Side-chain edits to a minibinder against an MmcQ/YjbR family protein

The surface this binder covers runs across the target's helices, strands and loops and out to its C-terminus, mixing exposed hydrophobic side chains with arginines, histidines and acidic residues. The target is an MmcQ/YjbR family DNA-binding protein from Actinomycetes, and the binder is a helical minibinder of 94 residues. All structures here, and all verdicts on whether binding rises, falls or holds, are computed rather than measured.

Target sequence: MDLGELHELATSFDGVTRTTREGRARWELGGRLIAREVDATQVVVRVPFDLRDQLVLQHPDVFSVPRRFASHMLVVAALDSDDPDTRGALEEAVAGAWELQRHE

Starting binder: SAEELYRKIREALAGDPEMLRRFREFLRKLRRGELTEEEAIRMRYLLQRFYARVFEGEKNINREEPTPEEIYMAALVRAFEREVDRIVEELRRR

Folding the sequences together gives this model.
Amino acid sequence: MDLGELHELATSFDGVTRTTREGRARWELGGRLIAREVDATQVVVRVPFDLRDQLVLQHPDVFSVPRRFASHMLVVAALDSDDPDTRGALEEAVAGAWELQRHE
Amino acid sequence: SAEELYRKIREALAGDPEMLRRFREFLRKLRRGELTEEEAIRMRYLLQRFYARVFEGEKNINREEPTPEEIYMAALVRAFEREVDRIVEELRRR
């Protein structure tokens, strides 16, 4: 999976738009973070802690939590993982981000 | 205990009167058996959004080590996530 495919996935959720910050893609709902590009093969996704724990457990080759994010609702996702469920896992993560950010 | 968690959350929300009001309404409905599943889930998201707003600044998330306040608040949010799961499970059994 690549950034172009992630773009199509993220913008398929109602109200999610892409912007660019410092030369990197960023997907937002109402100015609130859904996901952002780290590089060509990695993104950060805004996920609640409980969903993050489940994603890391279920897809350890896709998701990881660097120490700097331990106390933040963020997960790093490898788009180029060999896990055959990579796209479905990314869809679950982005759906969780969308659900979090749509509440007011 | 759940009561201790709620007290700590109220203390954490003291500087945000609107969030504190919403949390007190959640507790009142919970105690009276008037809370719906949707209301419980919404309160979880509101607390998660409050945490993200307070600690989402890029300077905060680029540090190699979390601060004691970040650790404490993350623990409260995680405990509340589990508590809402228990509340929702109980409501679904009724």

Each variant edits the best binder so far, called the template, and is compared with it.

Would p.Lys59Glu, which replaces a loop lysine with no lasting target contact, be a step backward? No, it is predicted to be a step forward, and it becomes the template. Glu59 forms salt bridges with the target's Arg26 and Arg46, rests against Leu33 and makes a backbone hydrogen bond to Arg36, while binder Glu56 stops packing against Arg46. An acid probably suits this cluster of arginines better than another positive charge does.

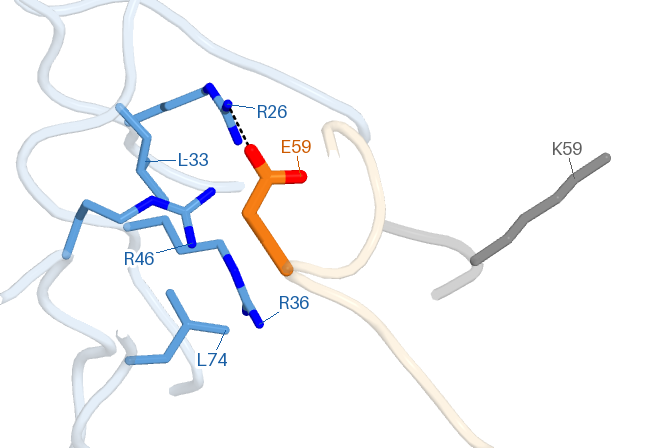
The p.Lys59Glu edit, with the old binder laid onto the new pose, the old side chain gray, the new one orange, and target Arg26, Leu33, Arg36 and Arg46 blue. Dashes in these pictures mark polar contacts in a single prediction; the discussion ignores those that don't recur across predictions.

Binder Val77, in helix 4, leans on target Phe49. Does p.Val77Ile make a better binder? No, the prediction is essentially no different, and the template stays. Isoleucine meets the same ring, so its extra carbon seems to add little, although binder Arg42 picks up a hydrogen bond to the backbone of target Glu104.

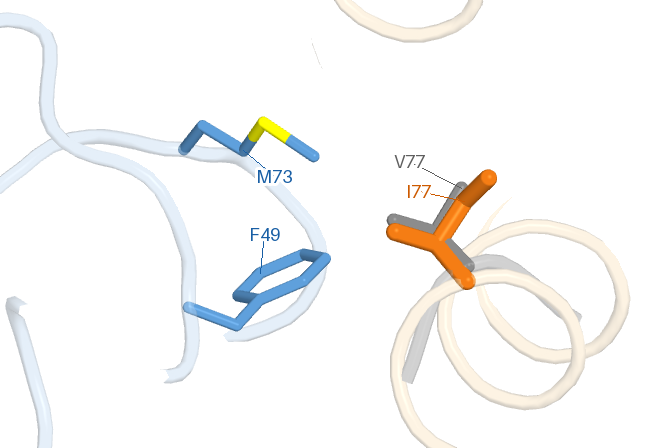
The p.Val77Ile edit beside target Phe49 and Met73.

In helix 3, binder Gln48 sits against target Pro48 and Met73. Is it true that with p.Gln48Lys the binder no longer matches the template? True, it is predicted to bind far less well. The variant cannot be placed reliably on the target, so its contacts are unknown. One possibility is that a charged amine is costly between these nonpolar neighbors.

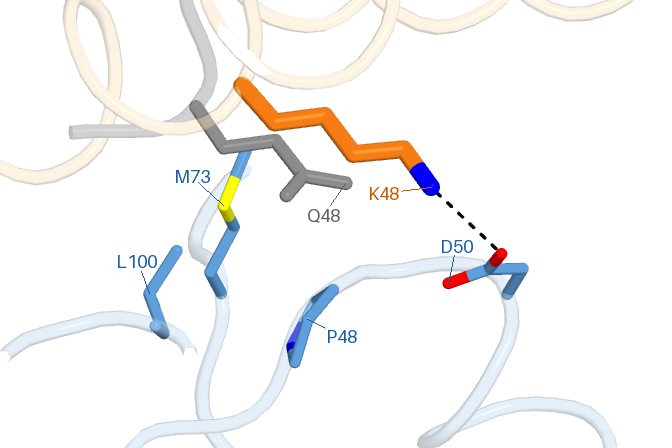
The p.Gln48Lys edit with target Pro48, Asp50, Met73 and Leu100.

Binder Arg44, also in helix 3, only grazes target Asp50. Is the p.Arg44Trp variant a stronger binder than the template? No, it is computed to be much weaker. The tryptophan finds no stable partner, binder Arg49 loses its packing with target Leu100, and binder Asp85 ends up near the like-charged Asp50. The arginine may help balance the local negative charge, even with so little direct contact.

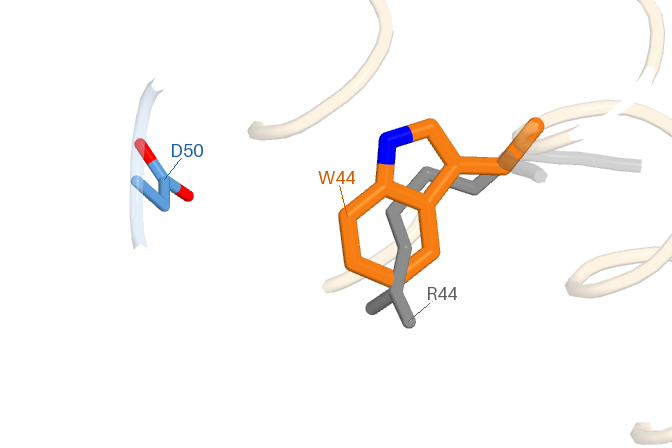
The p.Arg44Trp edit and target Asp50.

Binder Glu81, in helix 4, touches target Asp50 and hydrogen-bonds to its backbone despite their shared charge. Would p.Glu81Asp hurt how the binder sticks? No real effect is predicted, and Glu81 stays. The shorter acid loses the packing and the hydrogen bond but remains near Asp50, as binder Asp85 now is too. Those lost contacts apparently contribute little on balance.

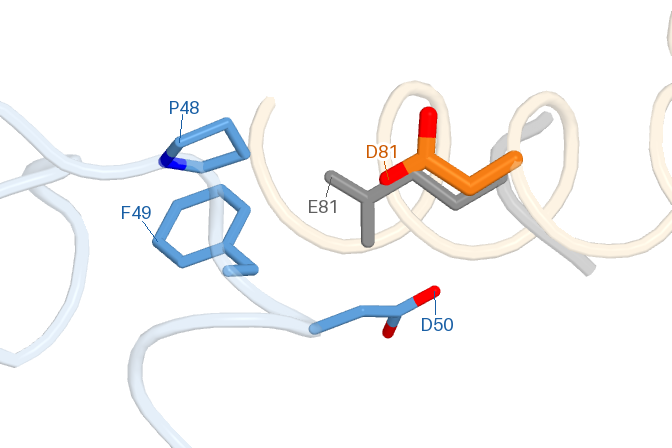
The p.Glu81Asp edit near target Pro48, Phe49 and Asp50.

What is the expected outcome of p.Pro66Ser, at a loop proline that just brushes target Ser71? Probably improved binding, and the edit joins Glu59 in the template. Ser66 hydrogen-bonds to Ser71. Elsewhere, binder Glu58 gains a salt bridge with target Arg21, and binder Tyr51 slips off target Met73. The benefit may come from the new hydroxyl, from freeing the loop of proline's rigid ring, or from both.

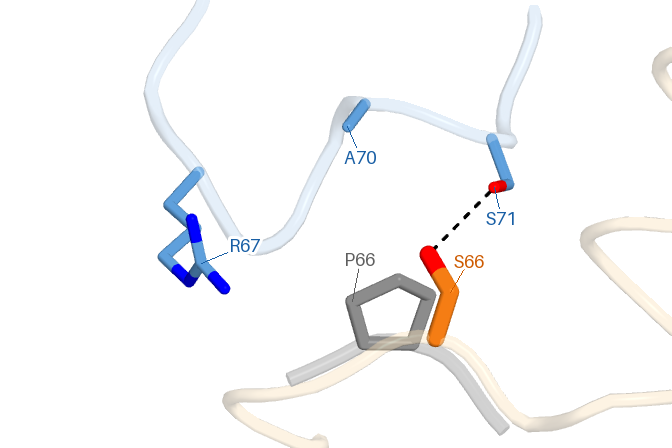
The p.Pro66Ser edit with target Arg67, Ala70 and Ser71.

Binder Tyr45, in helix 3, lies across target Glu99, Leu100 and His103. Would p.Tyr45Thr be a step backward? Yes, predicted binding worsens sharply. Threonine hardly reaches Leu100, and target Glu104 loses both its backbone hydrogen bond from binder Arg22 and its contact with binder Leu46. The broad aromatic ring likely supports the target's C-terminal stretch in a way a short side chain cannot.

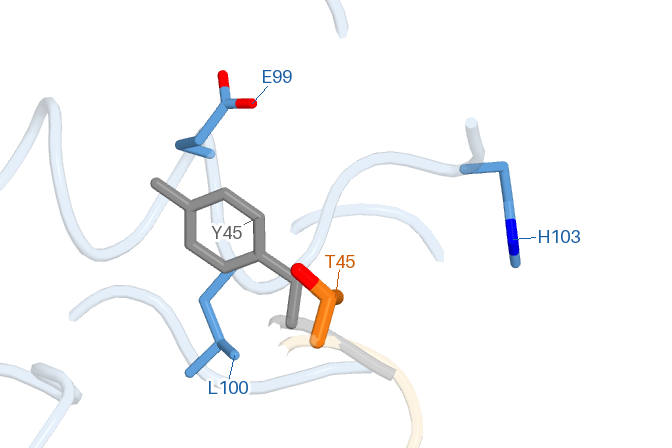
The p.Tyr45Thr edit beside target Glu99, Leu100 and His103.

Binder Phe55, further along helix 3, makes only glancing contact with target His72. Does p.Phe55Tyr improve the binder? No, it is modelled as about the same, so Phe55 is kept. Tyrosine meets His72 just as lightly, which suggests that its hydroxyl has nothing useful to do here.

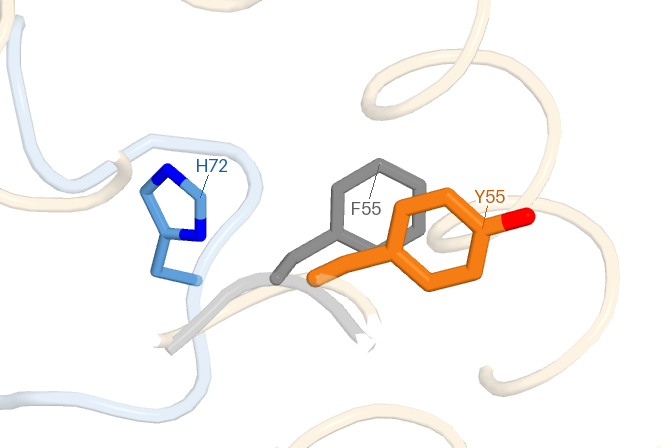
The p.Phe55Tyr edit and target His72.

In the loop, binder Ile61 rests on target His72 and Leu74. True or false: does p.Ile61Trp leave the binder behind the template? False, it is predicted to bind about as well, and Ile61 stays. Tryptophan keeps those partners and adds target Leu33 and Phe69. Binder Tyr51 and Val77 gain contact with target Met73, and binder Glu58 trades target Arg21 for Arg36. The cost of accommodating the large ring may cancel the extra packing.

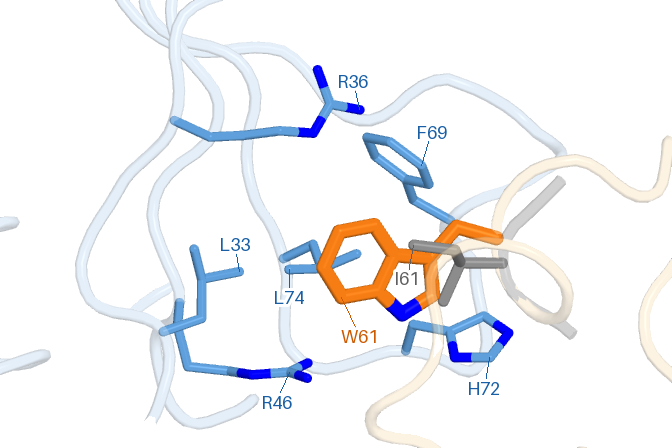
The p.Ile61Trp edit among target Leu33, Phe69, His72 and Leu74.

Binder Arg49, in helix 3, presses against the target's Leu100, Gln101 and like-charged Arg32, and hydrogen-bonds to the backbone of Gln101 and His103. Binder Asn62, in the loop, has no regular partner. Is a variant with p.Arg49Gly and p.Asn62Thr stronger than the template? Yes, it is predicted to be stronger, and both edits are carried forward.

Gly49 merely skims target Leu100, as Thr62 does target Arg68. Elsewhere, target Asp50 gains a salt bridge from binder Arg44 and a hydrogen bond from binder Gln48. Binder Tyr51 returns to target Met73, while binder Ile61 leaves target Leu74. Relieving crowding and repulsion near Arg32 may let helix 3 settle better, but neither edit is tested alone.

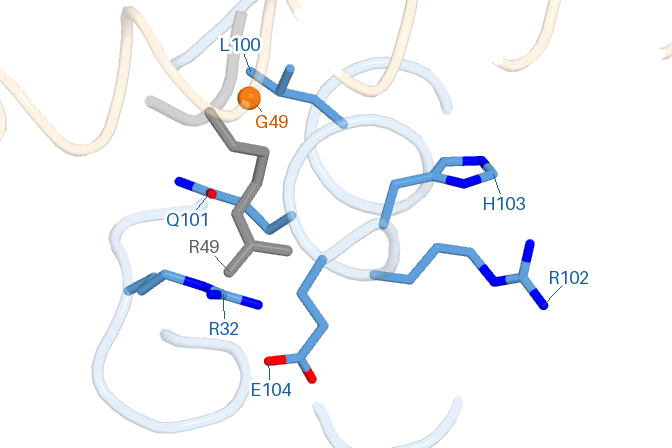
The p.Arg49Gly edit with target Arg32, Leu100, Gln101 and His103.

Would p.Glu64Asn, at a loop residue on the fringe of target Arg67 and Arg68, hurt the binder's hold? No, the prediction shows no real effect, and the template is unchanged. Asn64 settles against Arg67, and this closer contact may roughly repay the lost charge attraction.

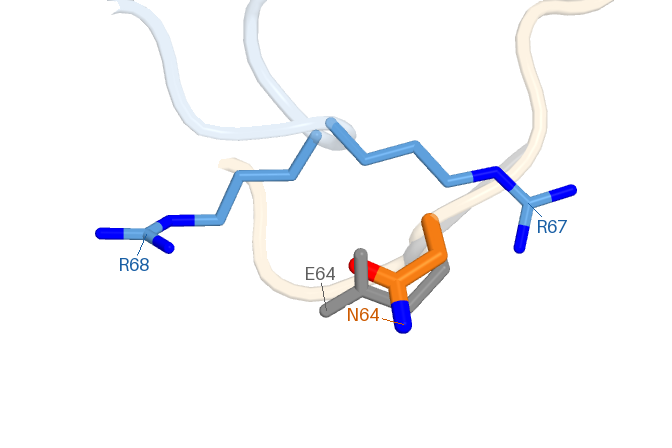
The p.Glu64Asn edit near target Arg67 and Arg68.

Binder Ile61 now lies against target Arg68 and Phe69, with a backbone hydrogen bond to Arg68, which its loop neighbor Arg63 scarcely reaches. What should we expect from p.Ile61Phe with p.Arg63Glu? Diminished binding is the prediction. Phe61 contacts target Phe69, His72 and Leu74, while Glu63 stays at the edge of Arg68 without forming a salt bridge. Binder Phe55 and Glu58 come off His72, and binder Glu59 comes off target Leu33. The new ring may displace its neighbors, though either edit could be responsible.

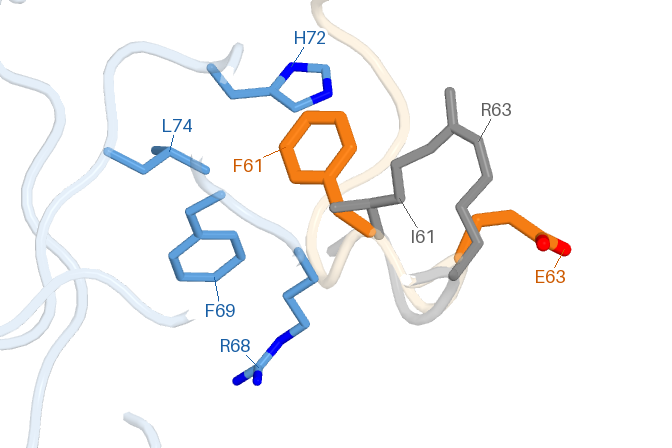
The p.Ile61Phe and p.Arg63Glu edits with target Arg68, Phe69, His72 and Leu74.

Binder Arg22, in helix 2, hydrogen-bonds to the backbone of target Glu104. Binder Glu81 touches target Phe49 and Asp50 and bonds to the latter's backbone. Would p.Arg22Glu with p.Glu81Lys set the binder back? Yes, computed binding is far worse, and no trustworthy arrangement of the complex emerges. Glu22 might repel the target's acidic C-terminus, but the effects of the two charge reversals cannot be separated.

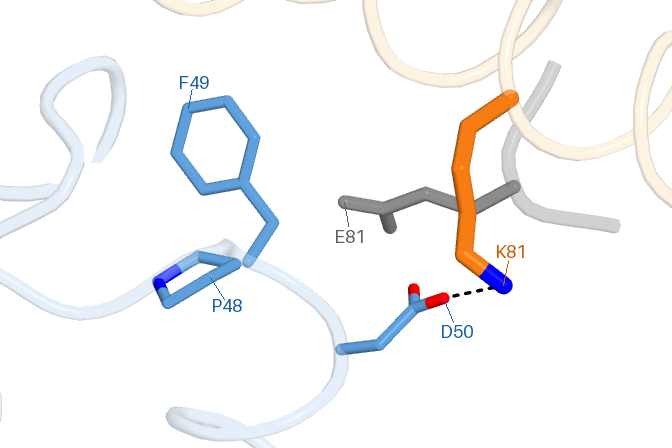
The p.Glu81Lys edit beside target Pro48, Phe49 and Asp50.

Binder Ala52, in helix 3, is just within reach of target Arg46 and Leu100. Does p.Ala52Glu make a better binder? No, it is predicted to make a much worse one. Glu52 does form a salt bridge with Arg46 and a hydrogen bond to target Gln101, and binder Glu65 pairs with target Arg67. However, the binder's Arg22, Arg44 and Gln48 lose their respective links to the target's Glu104, Asp50 and Pro48. Fitting in the longer side chain probably shifts the binder at the expense of more valuable contacts.

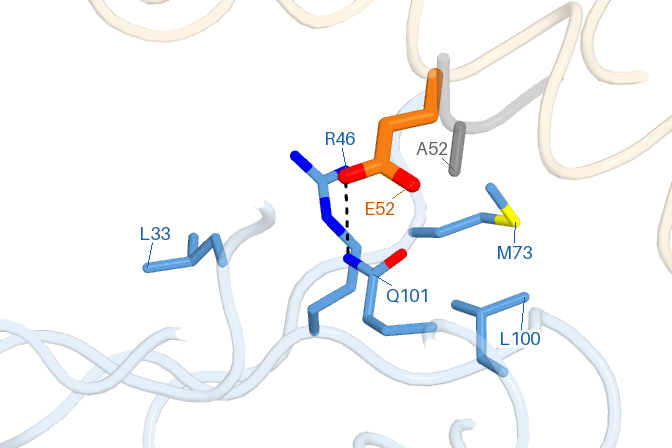
The p.Ala52Glu edit among target Arg46, Met73, Leu100 and Gln101.

Binder Glu70, in helix 4, lies against target His72 and hydrogen-bonds to it, while binder Ile61 meets target Arg68 and Phe69. Is it true that p.Ile61Phe with p.Glu70Leu falls short of the template? True, predicted binding drops a long way. Leu70 touches target Ser71 and His72 but cannot supply the hydrogen bond, and Phe61 only brushes Arg68. Binder Phe55 leaves His72, and binder Glu59 loses its bonds to target Arg26 and Arg36. A missing polar contact and an unsettled loop could both contribute.

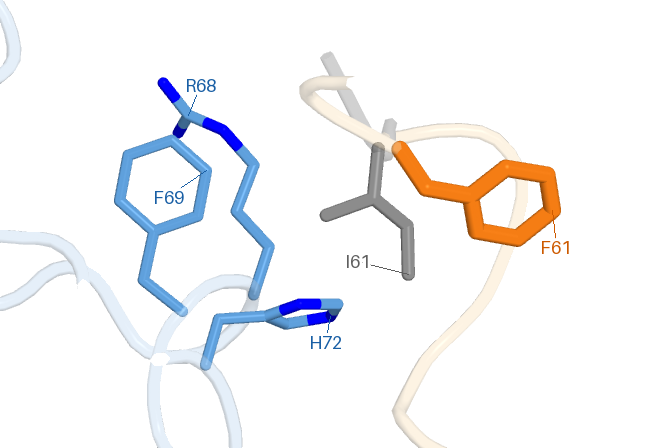
The p.Ile61Phe edit with target Arg68, Phe69 and His72.

Binder Gly49 has only faint contact with target Leu100, as binder Glu64 has with target Arg67 and Arg68. Is a variant with p.Gly49Tyr and p.Glu64Gln stronger than the template? No, it is modelled as far weaker. Tyr49 lies against target Arg32 and His103, and Gln64 grazes Arg68. Binder Glu59 gains a salt bridge with target Arg21, but binder Asn60 loses its hydrogen bond to target Arg36. Since an amide is tolerated at position 64 in the asparagine variant, bulk at position 49 is the likelier cause, though it is not isolated.

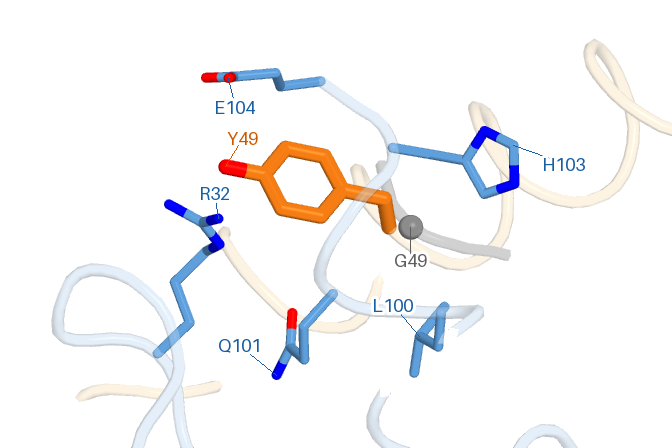
The p.Gly49Tyr edit near target Arg32, Leu100 and His103.

The best design overall carries p.Arg49Gly, p.Lys59Glu, p.Asn62Thr and p.Pro66Ser. It is predicted to bind far better than the starting binder, and its interface is modelled with confidence.

Final binder: SAEELYRKIREALAGDPEMLRRFREFLRKLRRGELTEEEAIRMRYLLQGFYARVFEGEENITREESTPEEIYMAALVRAFEREVDRIVEELRRR

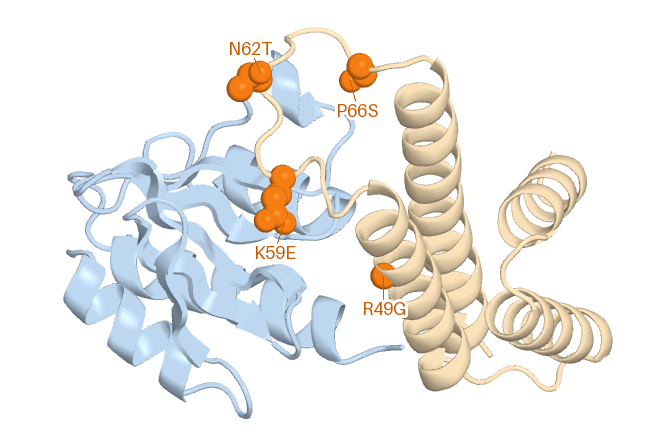
The whole final complex, with the target pale blue, the binder pale orange and the side chains that differ from the start as orange spheres.

The predictions favor a binder that covers this target's nonpolar patches with helices 3 and 4. On helix 3, that means an aromatic Tyr45 against the target's C-terminal stretch, a neutral Gln48 at target Pro48 and Met73, and a positive Arg44 by target Asp50. The binder's Tyr51, Ala74, Val77 and Arg78 surround target Phe49, though of these only position 77 is varied, and it accepts valine or isoleucine. Either acid serves at binder position 81.

In the binder's loop, the predictions favor an acid at 59 facing the target's arginines and a serine at 66 to bond with target Ser71. The hydrogen bonds from binder Arg22 and Glu70 look worth keeping, as does a small residue at 49, although that evidence comes from paired edits. The things to avoid are lysine at 48, tryptophan at 44, threonine at 45, glutamate in place of the small Ala52, and probably bulk at 49. Larger rings at 61 bring no predicted gain in any variant here, and a new contact seems worth having only when the rest of the interface can afford it.